A nanobody against a cyanobacterial nickel superoxide dismutase maturation protease

A tryptophan on a strand of the target, the nickel-type superoxide dismutase maturation protease from Cyanophyceae, offers its broad ring to the nanobody's CDR2. Every structure and every change in binding described here is computed, and none is measured.

Target: MVLWLLRQRRRFRVVGASMLPLLEPGVEVLIDPSAYRQQRPQPGDLVVADHPRQPGLLLIKWVVYVDADGCFLQGLNAMESTDSRKFGLVPWAGLVGQVVCRLP

Starting nanobody: QVQLQESGGGLVQAGGSLRLSCVASGRVNSNYPFVWFRQAPGKERKFVAAIIFGSTGYAESVKGRFTISRDNAKNTVHLQMNSLKPEDTAVYYCHSRNVLTGEGYWGKGTQVTVSS

Folding the sequences together gives this model.
């Protein structure tokens, strides 16, 4: 039996333009909240994370690189994205999950 | 169904330049990030640079010296490496994946050797 069949998935609605052209505002994605419990993200992953300075504000960004202390995250649309270029690394505890697909 | 092929490696003296290319065959579109990694003998594979659409990122050790770029018409990603140092000696791997499905692909690597 594949243990991954028991994994919980969650829906998140994209808000804002920071991930254009990949993800339009209003599109939903599925995330795997257990993706990073036993392994670190890798460059290229798409993630949902807590804003490191605004509790409760969720971000959807791509992982540019990882460091000992966390992830450097960026949006795809530089003019519309507030991300690690402004607030630095997102700590490991701030990772909510990995985006695994978009919903139609 | 995506195959990646790196080229452009070789032997170069310190201070020199090389331009690596990674050609993707198969169905690749703009939502496929391309990532360069490098691996020195006896060491773990390390991130070098990444590009998705027009967004780029670099390891601190290569910022200002390396430039990643993408030619979508030719399904090719380039890594321009300037001011090369002996510490840049490694096998350079091109990696790509679909960020929405998680399916990923690796090239076989190209050797870069920087002599002092």
């Amino acid at each position: 039996m594949v243990l991954w069949l028991l994994r919980q998935r969650r829906r998140f609605r994209v808000v804002g333009a920071s991930m254009l052209p990949l993800l339009e505002p209003g599109v939903e994605v599925l995330i795997d909240p257990s993706a990073y419990r036993q392994q670190r993200p890798q460059p290229g992953d798409l993630v949902v994370a807590d804003h490191p300075r605004q509790p409760g504000l969720l971000l959807i960004k791509w992982v540019v690189y990882v460091d000992a202390d966390g992830c450097f995250l960026q949006g795809l649309n530089a003019m519309e994205s507030t991300d690690s270029r402004k607030f630095g690394l997102v700590p490991w505890a701030g990772l909510v999950g990995q985006v695994v697909c978009r919903l139609p | 169904q995506v195959q990646l092929q790196e080229s452009g490696g070789g032997l170069v003296q310190a201070g020199g330049s090389l331009r690596l290319s990674c050609v993707a065959s198969g169905r690749v579109n703009s939502n496929y990030p391309f990532v360069w990694f490098r691996q020195a003998p006896g060491k773990e594979r390390k991130f070098v640079a990444a590009i998705i659409f027009g967004s780029t990122g670099y390891a601190e050790s290569v910022k200002g010296r390396f430039t990643i770029s993408r030619d979508n018409a030719k399904n090719t990603v380039h890594l321009q490496m300037n001011s090369l140092k002996p510490e840049d000696t490694a096998v350079y791997y091109c990696h790509s994946r679909n960020v929405l499905t998680g399916e990923g692909y690796w090239g076989k690597g190209t050797q870069v050797t920087v002599s002092s």

Numbering is sequential along each chain, not by an antibody scheme. Initially, CDR2 covers the target's Trp62 and Leu76, framework phenylalanines rest on its Pro43, and CDR3 forms a salt bridge with its Asp45. Swaps are always in the binder, and each mutant is built on and compared with the reference, the best design so far.

With leucine in place of Ile52 and methionine in place of Ser55, predicted binding is much weaker. Both original residues lie against the target's Trp62 and Leu76, and the serine hydrogen-bonds to Trp62 and Gln74. Methionine lacks that hydroxyl, a possible reason why no reliable complex emerges.

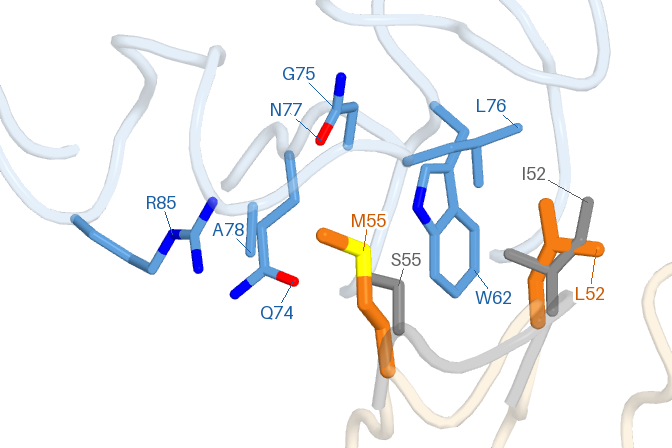
Methionine 55 and leucine 52 near the target's Trp62, Gln74 and Leu76, with old side chains gray, new ones orange and target residues blue. These views use one predicted model apiece and draw its polar contacts as dashes; the text follows the consensus of the predictions, so the two can differ.

Glutamine in place of Ser55, with valine in place of Leu100, also leaves predicted binding far weaker. The pose becomes uncertain. Leu100, in CDR3, only grazes the target, so suspicion falls on position 55, where glutamine is polar but perhaps too long.

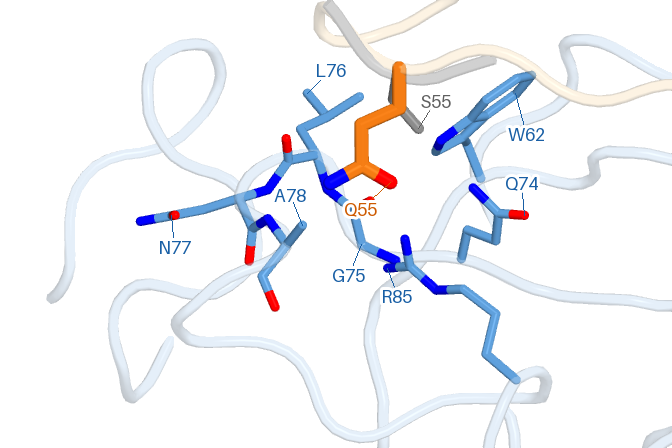
Glutamine 55, overlaid on the earlier pose, near the target's Trp62, Gln74 and Leu76.

Leucine in place of Ile52 and tyrosine in place of Thr56 make predicted binding much stronger, and this becomes the reference. Position 52 still meets the target's Trp62 and Leu76, and position 56 keeps its backbone hydrogen bond to Gln74, so the contacts do not explain the gain. Leucine's acceptance here points to methionine as the first mutant's problem.

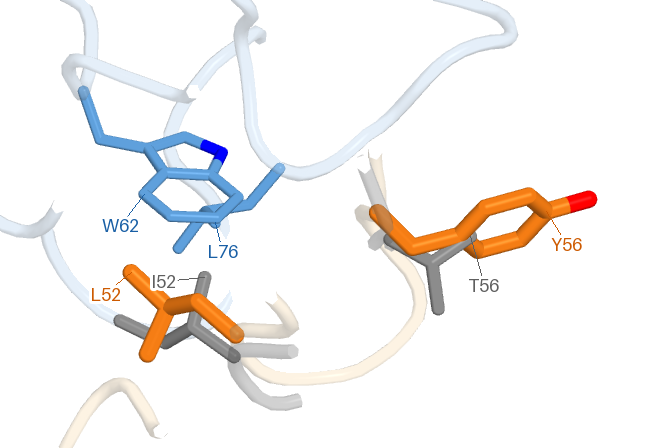
Leucine 52 and tyrosine 56 with the target's Trp62 and Leu76.

For tyrosine in place of Ser55 and leucine in place of Arg97, predicted binding is much weaker. No dependable pose remains. The reference's serine also bonds to the target's Gly75 backbone, in a space a ring may not fit, and leucine cannot reproduce arginine's bonds to the target's Gln42 and Asp45.

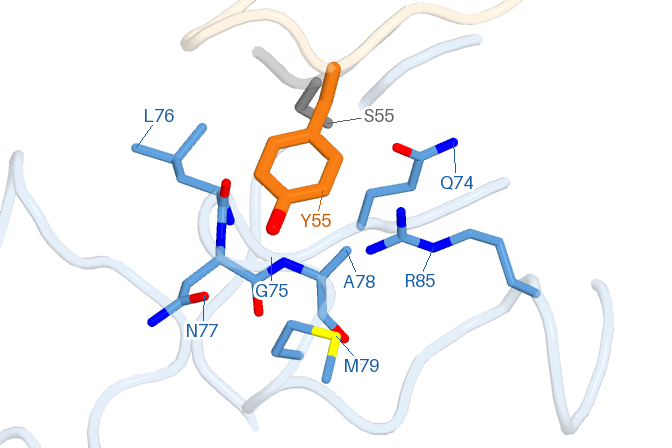
Tyrosine 55, overlaid on the earlier pose, near the target's Gln74, Gly75 and Leu76.

Lysine in place of Arg97 and phenylalanine in place of Leu100 give stronger predicted binding, and both are carried forward. Lysine gives up the bond to the target's Gln42 but keeps the Asp45 salt bridge and lies along Gly44. Phenylalanine settles against the target's Leu23, Leu46, Val99, Cys101 and Arg102, a patch leucine only skims. Either swap could supply the gain.

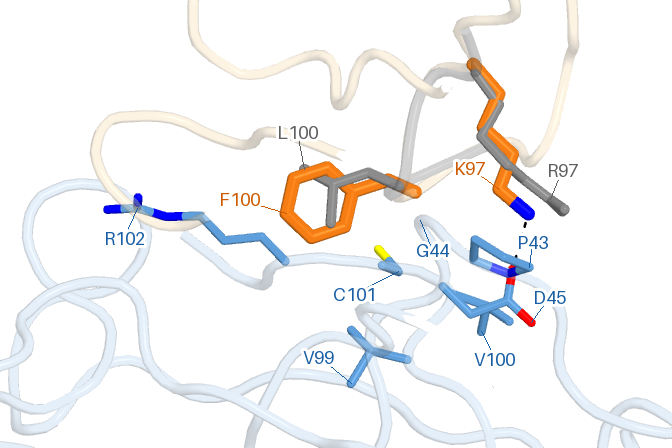
Phenylalanine 100 and lysine 97 near the target's Gly44, Asp45, Val99, Cys101 and Arg102.

The mutant with tyrosine in place of Gly57 and isoleucine in place of Phe100 is predicted to bind far more weakly. Its placement is unresolved. Gly57 sits just beside the target's Val64, possibly with no room for a ring, and branched isoleucine may suit the CDR3 patch poorly.

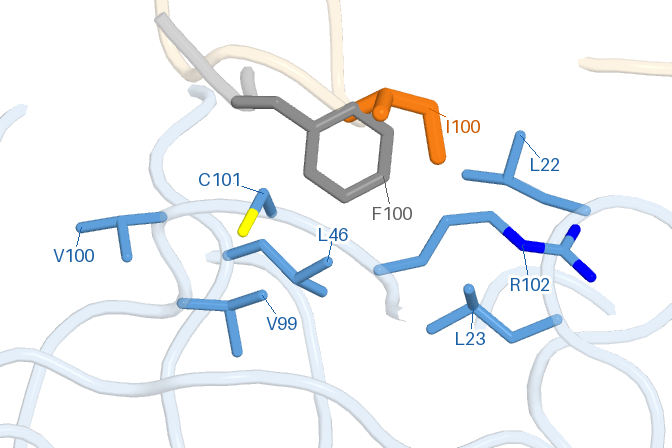
Isoleucine 100 near the target's Leu23, Leu46, Val99 and Cys101.

Methionine in place of Val35 and aspartate in place of Leu52 sharply weaken predicted binding. No credible pose is found. Aspartate would press a charge against the target's hydrophobic Trp62 and Leu76, while methionine may crowd its Pro43, where valine rests.

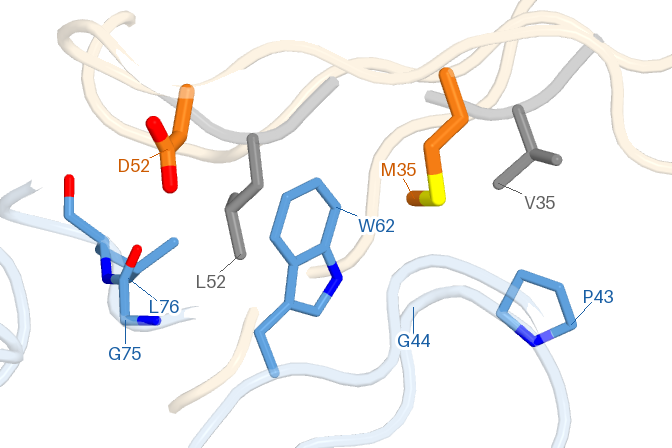
Aspartate 52 and methionine 35 near the target's Pro43, Trp62 and Leu76.

With alanine in place of Tyr56 and leucine in place of Tyr58, predicted binding is essentially unchanged, and the reference stands. The bond from position 56 to the target's Gln74 uses the backbone, so alanine keeps it. Position 58 merely brushes the target's Tyr65 either way.

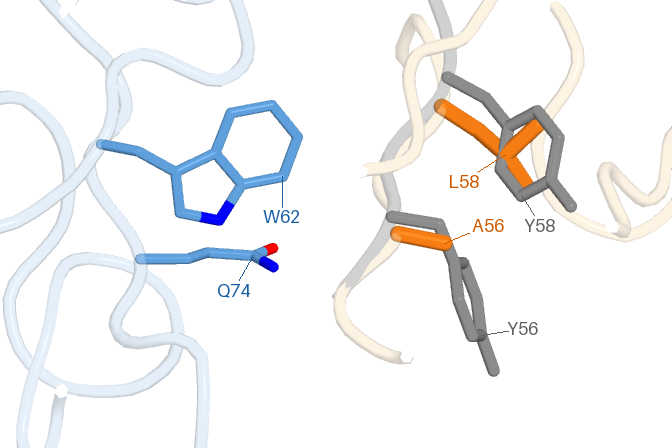
The alanine 56 and leucine 58 mutant with the target's Trp62 and Gln74.

Tryptophan in place of Phe53, alongside aspartate in place of Gly57, makes predicted binding much weaker. The complex loses definition. Phe53 fits against the target's Pro21, Leu22 and Leu76, where a larger ring may clash, and position 57 again gains a side chain close to the target's Val64.

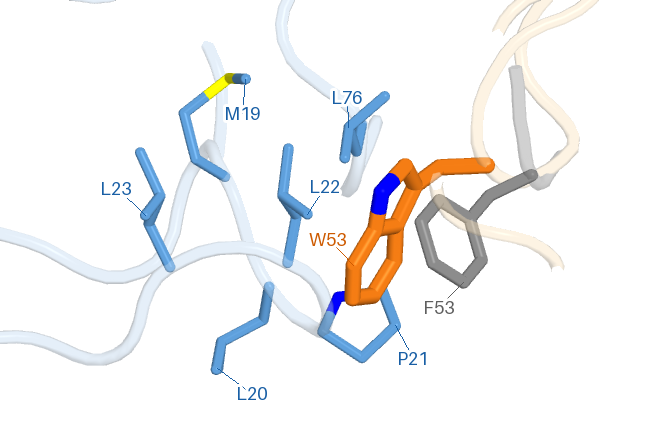
Tryptophan 53, overlaid on the earlier pose, near the target's Pro21, Leu22 and Leu76.

Given valine in place of Pro33 and tyrosine in place of Phe53, predicted binding is stronger, making this the reference. Valine, in CDR1, keeps proline's contact with the target's Gly44 and also reaches Trp62, plausibly helping to bury it. Tyrosine retains phenylalanine's partners. Elsewhere, the binder's Lys97 gains a bond to the target's Pro43 backbone, and the binder's Asn31 leaves the target's Leu22.

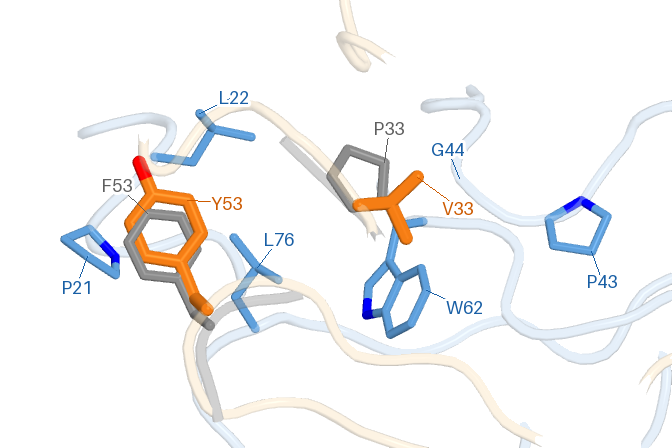
Tyrosine 53 and valine 33 near the target's Pro21, Leu22, Gly44, Trp62 and Leu76.

Aspartate in place of Asn29 and threonine in place of Tyr56 leave predicted binding about level, and neither is kept. Position 29 has no lasting contact before or after, and the backbone bond to the target's Gln74 persists. Since threonine serves as well here, the earlier large gain probably owes more to Leu52.

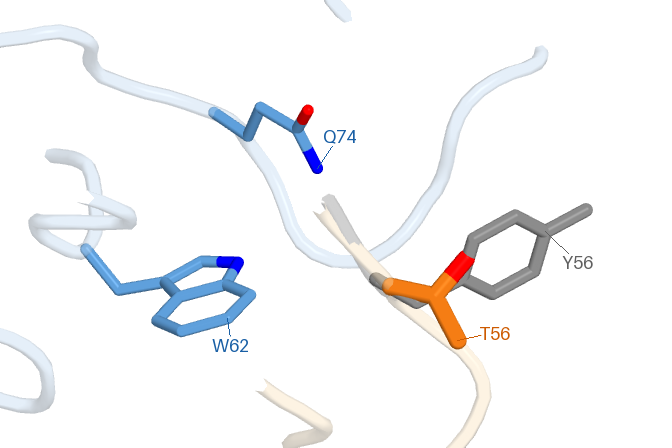
Threonine 56 with the target's Trp62 and Gln74.

Glutamine in place of Val33 and phenylalanine in place of Val99 yield much weaker predicted binding. The nanobody has no settled position. Glutamine brings a polar amide to a nonpolar contact with the target's Trp62, and phenylalanine adds bulk where valine meets the target's Leu46. Their effects cannot be separated.

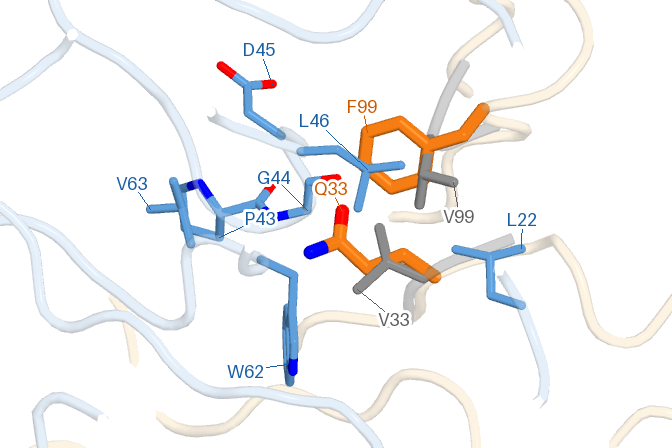
Phenylalanine 99 and glutamine 33, overlaid on the earlier pose, near the target's Gly44, Leu46 and Trp62.

With isoleucine in place of Leu52 and proline in place of Tyr53, predicted binding is far weaker. Isoleucine keeps leucine's partners, but proline loses the target's Pro21 and Leu22 and scarcely reaches Leu76. The binder's Phe100 also slips off the target's Val100. The missing ring is a likely cause, though isoleucine may contribute.

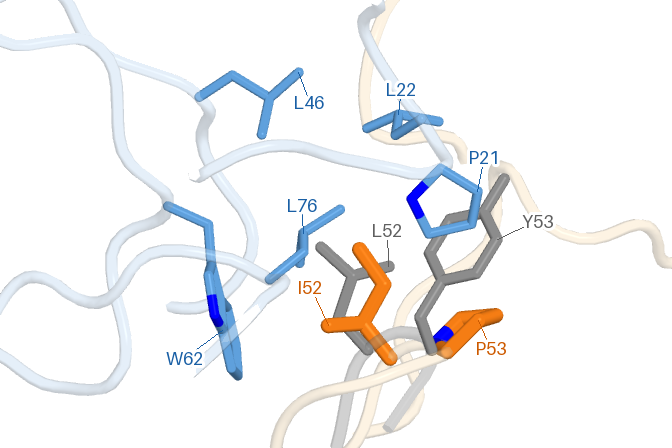
Isoleucine 52 and proline 53 near the target's Pro21, Leu22, Trp62 and Leu76.

Glycine in place of Tyr58 and methionine in place of Phe100 hardly alter predicted binding, so the reference holds. Position 58 remains marginal. Of phenylalanine's broad patch, methionine keeps only the target's Cys101, while the binder's Val99 gains the target's Gly44. The ring's extensive packing is apparently dispensable here.

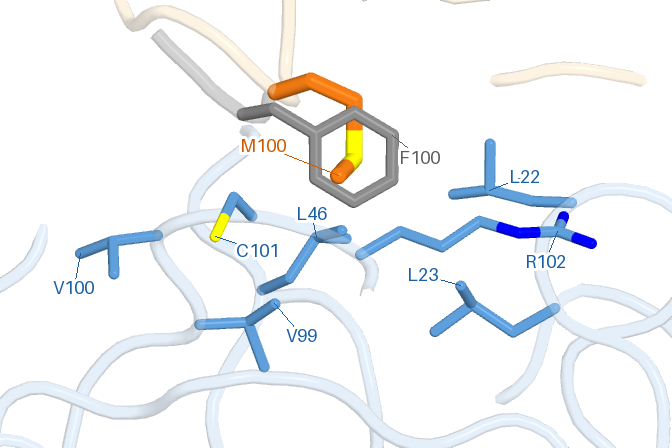
Methionine 100 near the target's Leu23, Leu46, Cys101 and Arg102.

For isoleucine in place of Leu52 and tryptophan in place of Val99, predicted binding is weaker. Isoleucine adds the target's Leu22, and tryptophan extends beyond Leu46 to the target's Met19, Trp62 and Leu76, bonding to the Gly44 backbone. But the binder's Tyr53 loses Leu76, and its Lys97 loses Gly44 and the Pro43 bond. The big ring may displace its neighbours, or the loss may come from giving up leucine.

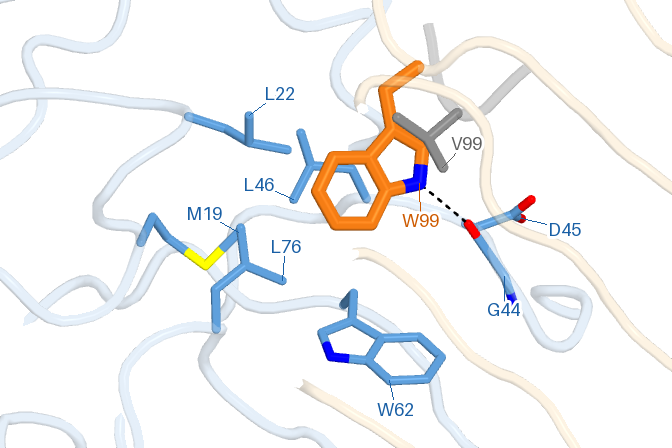
Tryptophan 99 near the target's Met19, Gly44, Leu46, Trp62 and Leu76.

Glycine in place of Leu52 and arginine in place of Gly57 make predicted binding much weaker. No convincing complex forms. Glycine removes the side chain covering the target's Trp62 and Leu76, and arginine puts bulk close to its Val64 and Gln74.

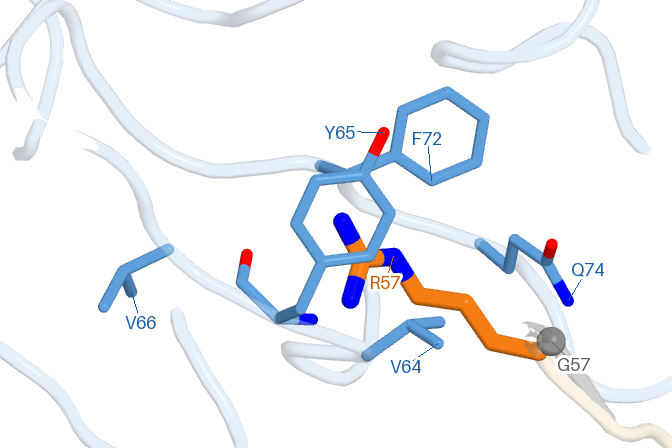
Arginine 57, overlaid on the earlier pose, near the target's Val64 and Gln74.

The best design is the reference carrying Val33, Leu52, Tyr53, Tyr56, Lys97 and Phe100. Its modelled interface is confident, and its predicted binding is much stronger than the starting nanobody's.

Final nanobody: QVQLQESGGGLVQAGGSLRLSCVASGRVNSNYVFVWFRQAPGKERKFVAAILYGSYGYAESVKGRFTISRDNAKNTVHLQMNSLKPEDTAVYYCHSKNVFTGEGYWGKGTQVTVSS

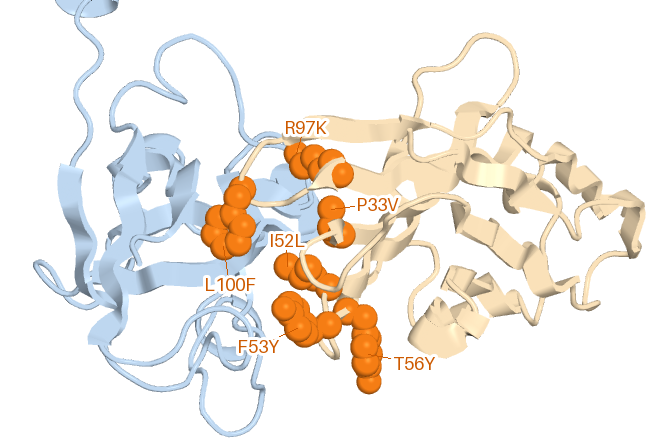
The final complex, target pale blue and binder pale orange, with side chains changed from the start as orange spheres.

The predictions favor compact hydrophobic cover for the target's Trp62 and Leu76, from the binder's Val33, Ala50 and Leu52, with Ser55 supplying hydrogen bonds. They favor phenylalanine or tyrosine at binder position 53, against the target's Pro21 and Leu22, and a positive residue at 97, facing its Asp45. The binder's Val35, Phe37 and Phe47 hold the target's Pro43. Position 100 accepts phenylalanine or methionine, while 56 and 58 tolerate varied side chains.

The predictions disfavor larger residues at binder positions 55, 57 and 99, aspartate or glycine at 52, and proline or tryptophan at 53. Each was tried only alongside another swap, so these warnings are inferences. Added contacts alone do not ensure stronger predicted binding.